User: What is the target, and where does the binder sit?

Model: It is an FAD-binding domain-containing protein from Thermotogota. The site is mostly helical, with hydrophobic and charged side chains and a few loop residues. All structures and binding effects here are computed, not measured.

User: Here is the target sequence: MQVERYDVIVIGAGPAGCAASKILSENGARVLLIDKFGYDKDKGCGGGLTPKALRLLKKIFPRTRVEANPVRKLAVNYGKNGQTKKVCSLLFKNPIFYITTRSILDGELLKAAIESGLEFKKERAIAVEKSSEFFKVKTDNTEFHADYVLIAAGVFGLSLLTDKFHQKYSSIVHFKAKKLSNAASLTFFENGYVWYFPGVEKASIGSGVYSEGKQSFYKSMDNLKSTRYEIPENIDYRVTPIPDFSLDFIYKANELMDGCLLIGDSAGLVDSWTGEGISYALYSGMVAAKSIIKYRNSGLNKKYLRELQPILENLVMAVGLRNSFLRNFPEKVQLIKDKKFARLLFSYVSIFSKSIFGLGLKSYFIPGAKVRIESFKNEDGWS

And the starting 65-residue minibinder: SKVDRLIELGKELKASGFKDEQVREDIIDVVKELNFEEMVEALNRLSELDFQIFTYYVYVFQKYG

Structure prediction before any mutation:
Amino acid sequence: MQVERYDVIVIGAGPAGCAASKILSENGARVLLIDKFGYDKDKGCGGGLTPKALRLLKKIFPRTRVEANPVRKLAVNYGKNGQTKKVCSLLFKNPIFYITTRSILDGELLKAAIESGLEFKKERAIAVEKSSEFFKVKTDNTEFHADYVLIAAGVFGLSLLTDKFHQKYSSIVHFKAKKLSNAASLTFFENGYVWYFPGVEKASIGSGVYSEGKQSFYKSMDNLKSTRYEIPENIDYRVTPIPDFSLDFIYKANELMDGCLLIGDSAGLVDSWTGEGISYALYSGMVAAKSIIKYRNSGLNKKYLRELQPILENLVMAVGLRNSFLRNFPEKVQLIKDKKFARLLFSYVSIFSKSIFGLGLKSYFIPGAKVRIESFKNEDGWS
Amino acid sequence: SKVDRLIELGKELKASGFKDEQVREDIIDVVKELNFEEMVEALNRLSELDFQIFTYYVYVFQKYG
Repeated sequence: MQVERYDVIVIGAGPAGCAASKILSENGARVLLIDKFGYDKDKGCGGGLTPKALRLLKKIFPRTRVEANPVRKLAVNYGKNGQTKKVCSLLFKNPIFYITTRSILDGELLKAAIESGLEFKKERAIAVEKSSEFFKVKTDNTEFHADYVLIAAGVFGLSLLTDKFHQKYSSIVHFKAKKLSNAASLTFFENGYVWYFPGVEKASIGSGVYSEGKQSFYKSMDNLKSTRYEIPENIDYRVTPIPDFSLDFIYKANELMDGCLLIGDSAGLVDSWTGEGISYALYSGMVAAKSIIKYRNSGLNKKYLRELQPILENLVMAVGLRNSFLRNFPEKVQLIKDKKFARLLFSYVSIFSKSIFGLGLKSYFIPGAKVRIESFKNEDGWS
Repeated sequence: SKVDRLIELGKELKASGFKDEQVREDIIDVVKELNFEEMVEALNRLSELDFQIFTYYVYVFQKYG
């Protein structure tokens, strides 16, 4: 039986894989997109899109519509010693979050990717191997060949290439609940945060901690229990791995096999402070696709890593912000009461560096110091 | 080095209560000239300073970097 040969195989149909495969297909590449779940993919984040994620979605998927609840109200709190205290309530002139359902988002992105003319197969990749002239992608059932491979297979995607080292990660715990407020809420702890994100139908409530290992679930639950959110006793918690950003990991992993690129969570491209990954998944998928189209030669991975530098800068900023924010906790949380400082800080979560978008960012820039913030009284009683 | 200069400028800016316009201009001028490796070094070292200083640098890097 003859093995099919593709220009590019993309492993994983999340935002990164769909973005990359759509762009490659639109530029005439023969693309195979594979995913072990297909449209039935279980989703592992709070569903909060930032304005920068939405802008990338519109750029890459201009005809795709994603239902979301735009949120302009944010309550800021902190927790310490088993108690939660209110810091402030902020009203943004433009939405700071767009709360969506990830299964719906990912399904719409997959639909758009398939409509671009690629081949999609529900397959579970188990290994990627390089021969002298092409890559072999092995699945549970069969084998495919390609000139290039993109690994967009989530936090554990490196396991397709090697077991000699592993991506470090934390876990978040989250669930859906009845909506009680149209304001989003963030409660900071010295070791993490708790969120309340009002979606279209239900709220997403969850917790994450900045530490590795088996303690992350229990610490997340302790933080969540110290808030006033009701935790249903029989609810099925979702536990989701979130990569820990490391420049060393990104370079080490992406230099293993020239012509095989890791993108999105597989590359560890997640904001260490906010936990946001969708913007970086979309961006890295786009950059990987454009790098293949442009370079198509040896040394591809080094050129891809060079093109990633703008988002790597932003992710290094995130590490610094997290560490500095937590120093002498909760002292720095109180600074958010000062609207001038809050504008400066929230410009970070509202915008990318101008170099990340690469084109006329001055005309698309969401001004950090010009972000309009007002205080509001939280009438719903939820913080 | 450029990074050493950014650290000293950041301390000067904070000492002025974030009001010294010439120091802000000097910071922006240095940031515009950083390459990737210098940017990463600057971010790592500046993050050891005060949160308000570092947050200002993040804004400058995003706007001008």

How do they meet?

Model: Binder helix 3 runs along target residues from Gln309 to Gly320. Helix 4 covers a patch that includes the target's Met317, Leu321, Phe341 and Tyr348.

User: The first trial is F51R, in helix 4. What happens?

Model: It is predicted to bind far worse. Binder Phe51 nestles against target Ser324, Phe325, Lys332, Phe341 and Leu345, whereas the arginine variant cannot be placed reliably. A positive charge probably suits this largely greasy pocket poorly.

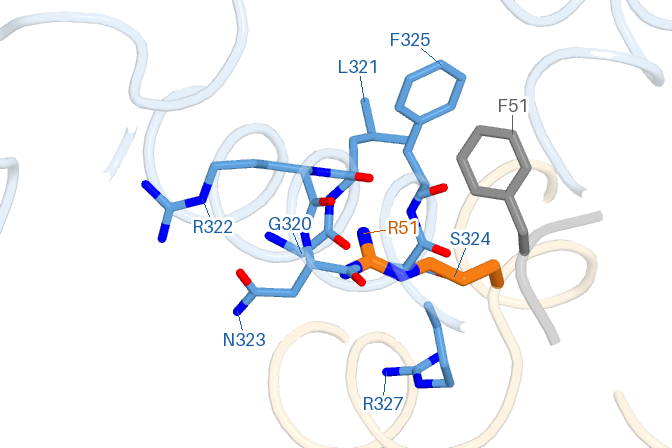
F51R near target Ser324 and Phe325, with the old side chain gray, the new one orange and target residues blue. The close-ups each come from a single predicted structure, whose polar contacts are dashed; some don't hold up in repeat predictions, and the text doesn't count them.

User: What about Y56K, in the same helix?

Model: This mutation is computed to be strongly unfavorable. Binder Tyr56 only grazes target Leu344, yet with lysine no dependable complex emerges. So slight a contact does not explain the loss.

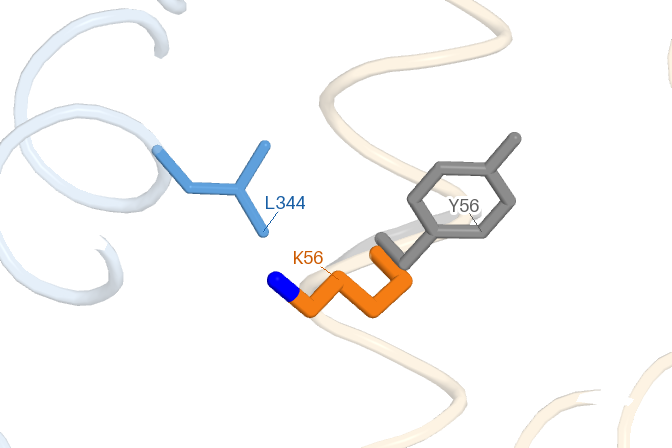
Y56K beside target Leu344.

User: And Q52W/V58I, both in helix 4?

Model: Together they are predicted to diminish binding sharply. Binder Gln52 lies against target Leu335 and Phe341, and binder Val58 against target Met317, Leu321 and Tyr348. The variant's position is uncertain. Added bulk may crowd the interface, but neither mutation can be blamed alone.

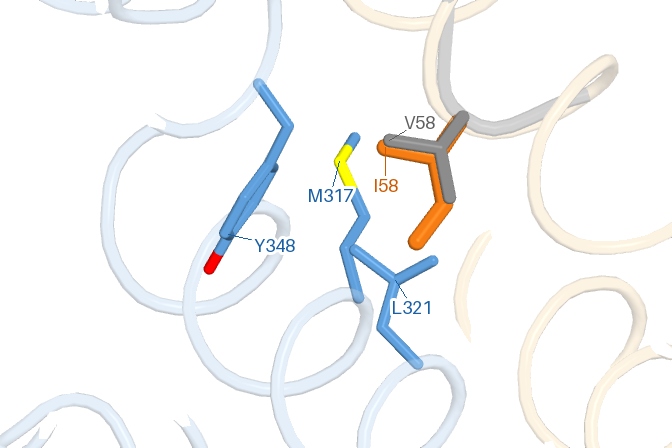
V58I with target Met317, Leu321 and Tyr348.

User: How does F36G/Q52I fare?

Model: The pair is predicted to bind much worse, so the starting design remains the current lead. Binder Phe36, in helix 3, covers target Gln309, Leu312 and Glu313, and the variant finds no convincing fit. Glycine removes that ring and may loosen the helix, though its effect cannot be separated from that of the isoleucine.

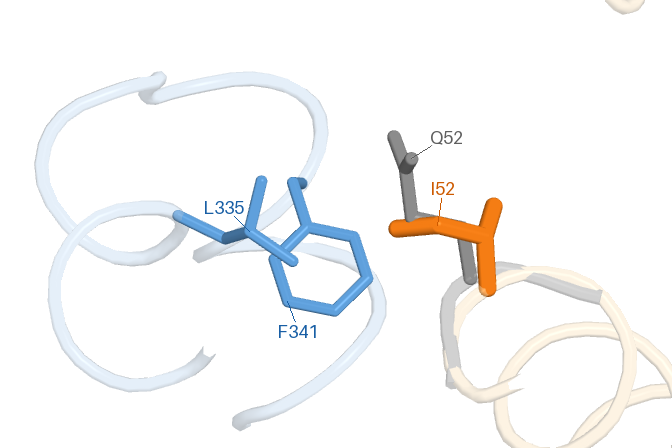
Q52I with target Leu335 and Phe341.

User: What does M39K do in helix 3?

Model: It is predicted to boost binding greatly, and this variant becomes the current lead. Binder Met39 rested against target Glu313. Lysine keeps that contact and adds a salt bridge to the same residue. Its long chain can stand in for methionine's, so the complementary charge is the likely source of the gain.

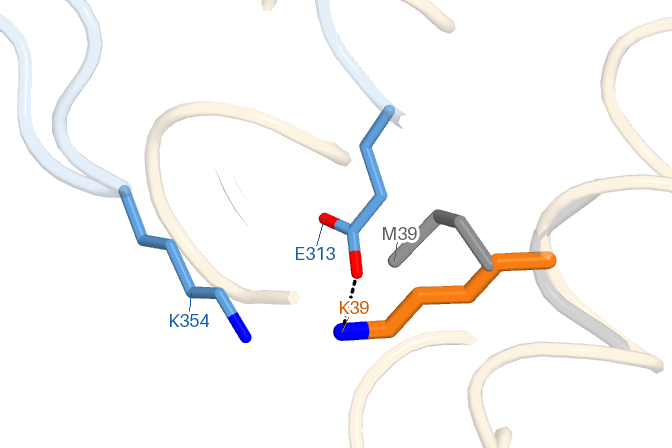
M39K with target Glu313 and Lys354.

User: With that carried forward, what about L43T/F54L?

Model: The combination is computed to be favorable, and both mutations join the current lead. In binder helix 3, Thr43 still meets target Val316 and Met317, while in helix 4, Leu54 still meets target Gly320 and Leu321.

Nearby, binder Ser47 gains a hydrogen bond to the target's Gly320 backbone. Binder Phe36 reaches target Leu247, binder Val40 shifts from there to target Val316, and binder Gln62 leaves target Met317. Smaller side chains may let the helices settle differently, but the credit belongs to the pair.

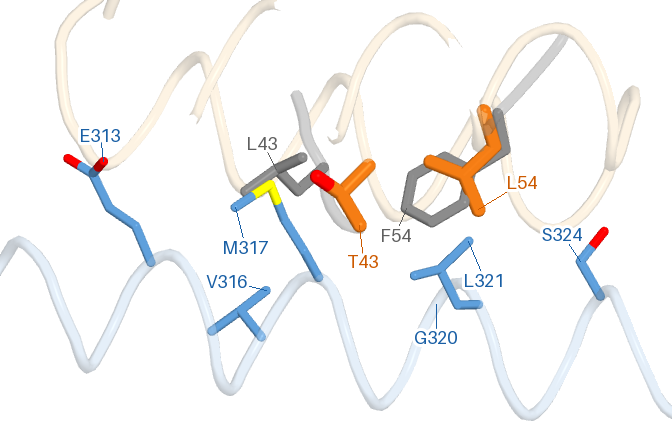
L43T/F54L with target Val316, Met317, Gly320 and Leu321.

User: What comes of Q52L?

Model: It is predicted to bind worse than the current lead. Leucine touches target Leu335 and Phe341, as glutamine did. Other contacts shift: binder Phe51 gains target Trp273, for example, while binder Thr55 and Tyr56 lose target Leu345 and Leu344, respectively. No clear cause stands out, but hydrophobic neighbors do not guarantee that a greasier residue helps.

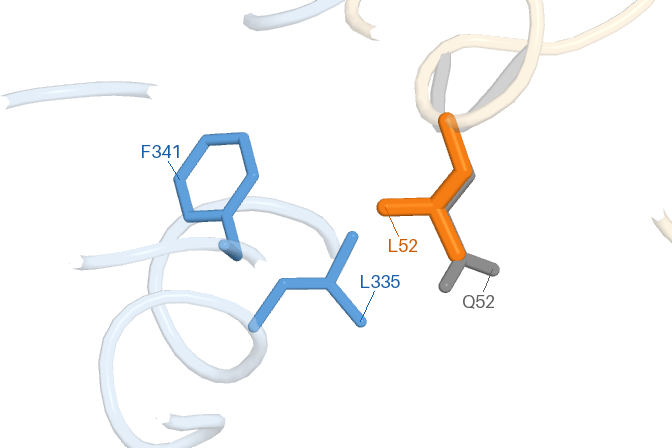
Q52L beside target Leu335 and Phe341.

User: And F51N?

Model: Asparagine is predicted to diminish binding severely. In the current lead, the binder's ring lies among target Leu321, Ser324, Phe325, Lys332 and Phe341, and without it no trustworthy arrangement appears. Taken with the arginine trial, this suggests the pocket needs a large nonpolar side chain.

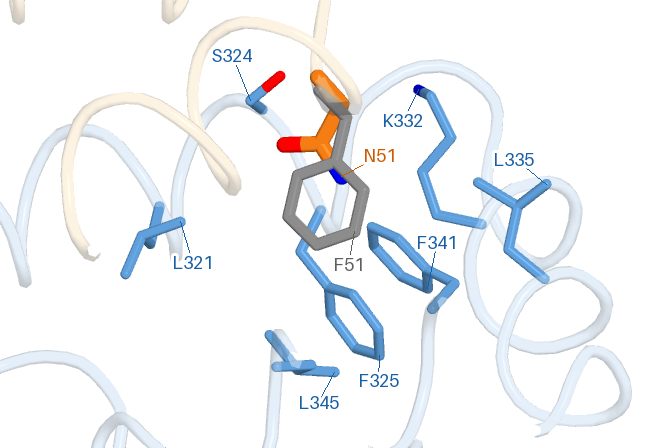
F51N among target Leu321, Phe325, Lys332 and Phe341.

User: How about S47D, in helix 3?

Model: That is computed to be highly unfavorable. Aspartate gains a salt bridge to target Arg327 but gives up serine's hydrogen bond to the target's Gly320 backbone. Binder Phe51 and Tyr56 also lose target Leu321 and Leu344, respectively. This spot probably suits a small hydrogen-bond donor, and a new charge pair does not seem to compensate.

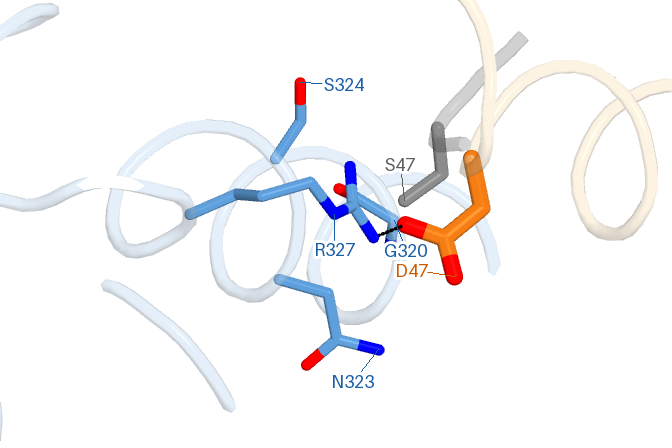
S47D with target Gly320, Ser324 and Arg327.

User: What is the outcome for T43I/Q62F?

Model: This variant is predicted to bind far worse. Binder Ile43 retains target Val316 and Met317. In binder helix 4, Phe62 spreads over target Asn314, Tyr348, Ile351, Phe352 and Ser353, but lacks glutamine's hydrogen bond to the Ile351 backbone. The bond from binder Ser47 to target Gly320 also disappears. Lost hydrogen bonds may outweigh the broader contact, though neither mutation is tested alone.

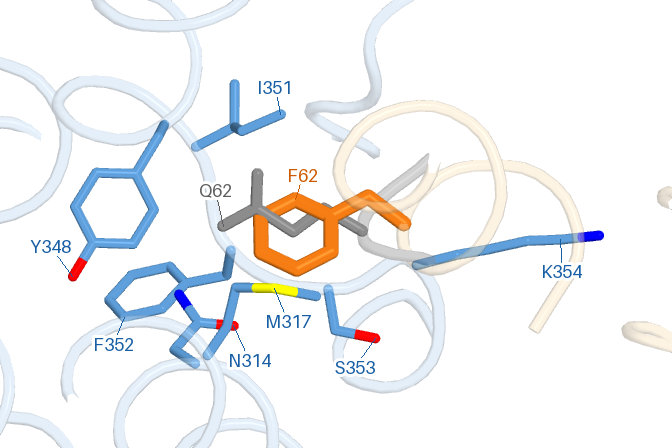
Q62F with target Asn314, Tyr348, Ile351 and Phe352.

User: And D50L, in the loop between helices 3 and 4?

Model: It is predicted to diminish binding greatly. Binder Asp50 merely brushes target Ser324, yet the leucine variant has no reliable placement. The contacts do not account for this; perhaps aspartate stabilizes the start of helix 4.

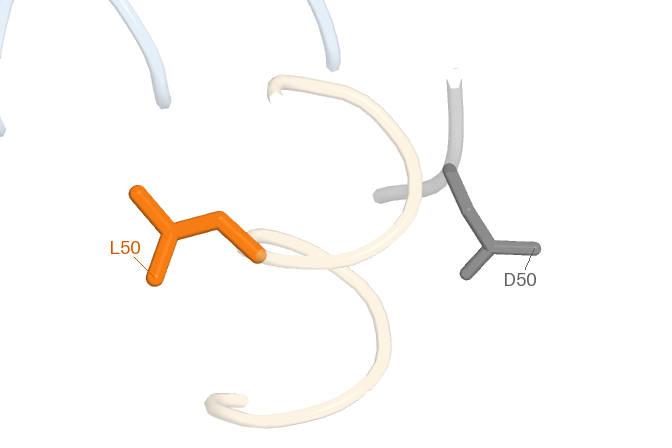
D50L in the binder, with no target residue close enough to be drawn.

User: What does F61V do in helix 4?

Model: It is predicted to bind better and is carried into the current lead. Valine touches target Met317 just as phenylalanine did, and neighboring binder Gln62 gains contact with target Tyr348. The smaller side chain may give this part of the helix room to settle.

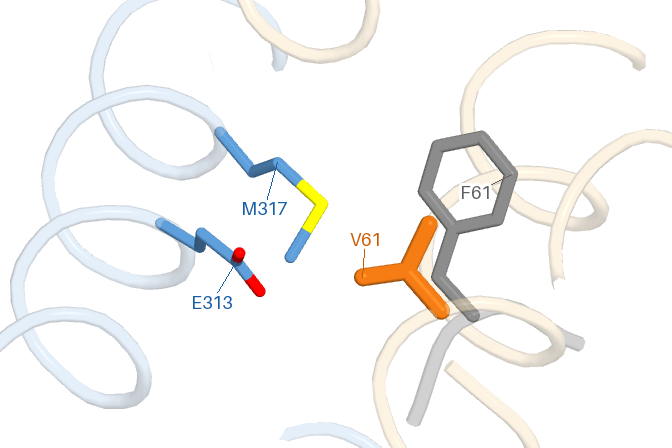
F61V with target Glu313 and Met317.

User: How does E48K, in helix 3, compare?

Model: It is computed to be roughly neutral, so the current lead stands. Binder Glu48 forms a salt bridge with target Arg327, which lysine hardly reaches. That bridge apparently contributes little, possibly because water competes for both charges.

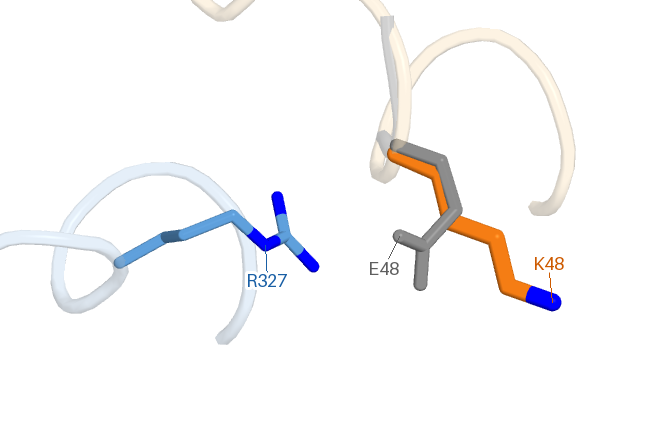
E48K beside target Arg327.

User: What about S47K?

Model: Lysine here is computed to be very unfavorable. Binder Ser47 sits close against target Gly320 and hydrogen-bonds to its backbone, while the variant cannot be positioned with confidence. As with aspartate, a larger, charged side chain seems ill suited to this spot.

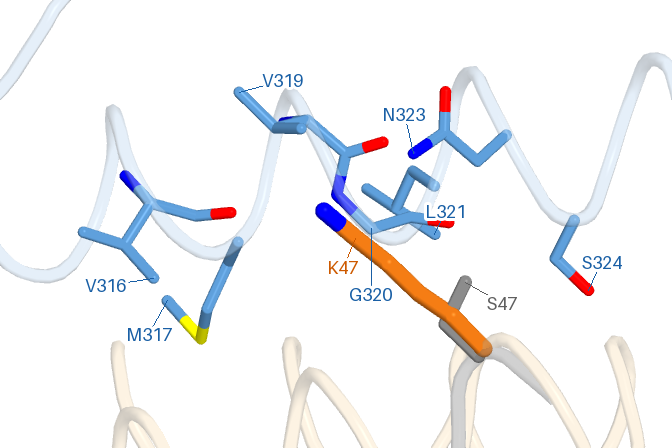
S47K near target Gly320, Asn323 and Ser324.

User: And E48D?

Model: It is predicted to bind about as well as the current lead, which keeps its glutamate. Aspartate preserves the salt bridge to target Arg327 with a shorter reach. Since keeping and losing the bridge give similar results, this position looks tolerant.

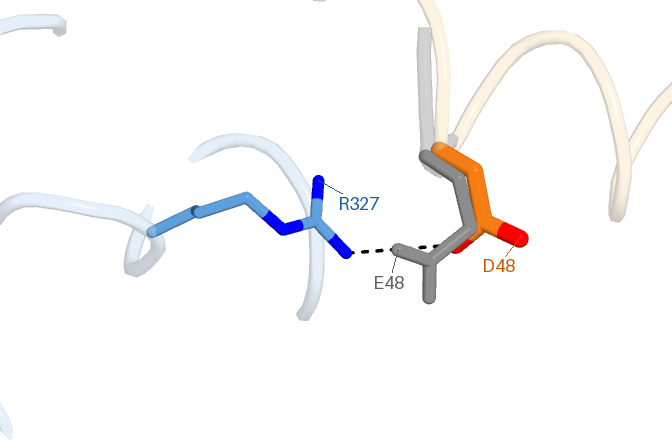
E48D beside target Arg327.

User: Which design comes out best overall?

Model: The one carrying M39K/L43T/F54L/F61V. It is predicted to bind far better than the start, with a confidently modelled interface.

Its sequence is: SKVDRLIELGKELKASGFKDEQVREDIIDVVKELNFEEKVEATNRLSELDFQILTYYVYVVQKYG

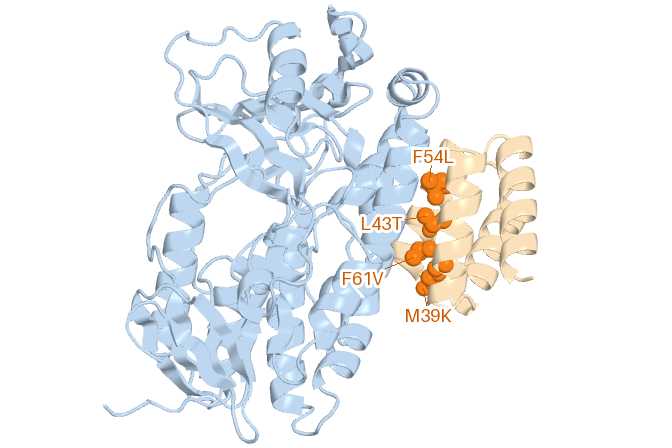
The whole complex, with the target pale blue, the binder pale orange and the M39K/L43T/F54L/F61V side chains as orange spheres.

User: What does this target want from a binder?

Model: The predictions favor a hydrophobic center with well-placed polar partners. On the binder, that means Phe51 in the pocket by target Phe325 and Phe341, a positive Lys39 opposite target Glu313, and a small Ser47 bonding to the target's Gly320 backbone.

Along target Val316 to Leu321, they favor modest side chains: binder Thr43 and Leu54 as a pair, and Val61. Binder Gln52 is preferred over leucine. The binder's Phe36, Val58 and Gln62 also carry contacts and seem worth keeping, though they change only in paired trials, while position 48 accepts either charge.

The predictions argue against charged or polar replacements at binder position 51 and larger, charged residues at 47. They also disfavor D50L and Y56K, so a residue that hardly meets the target is not necessarily free to change.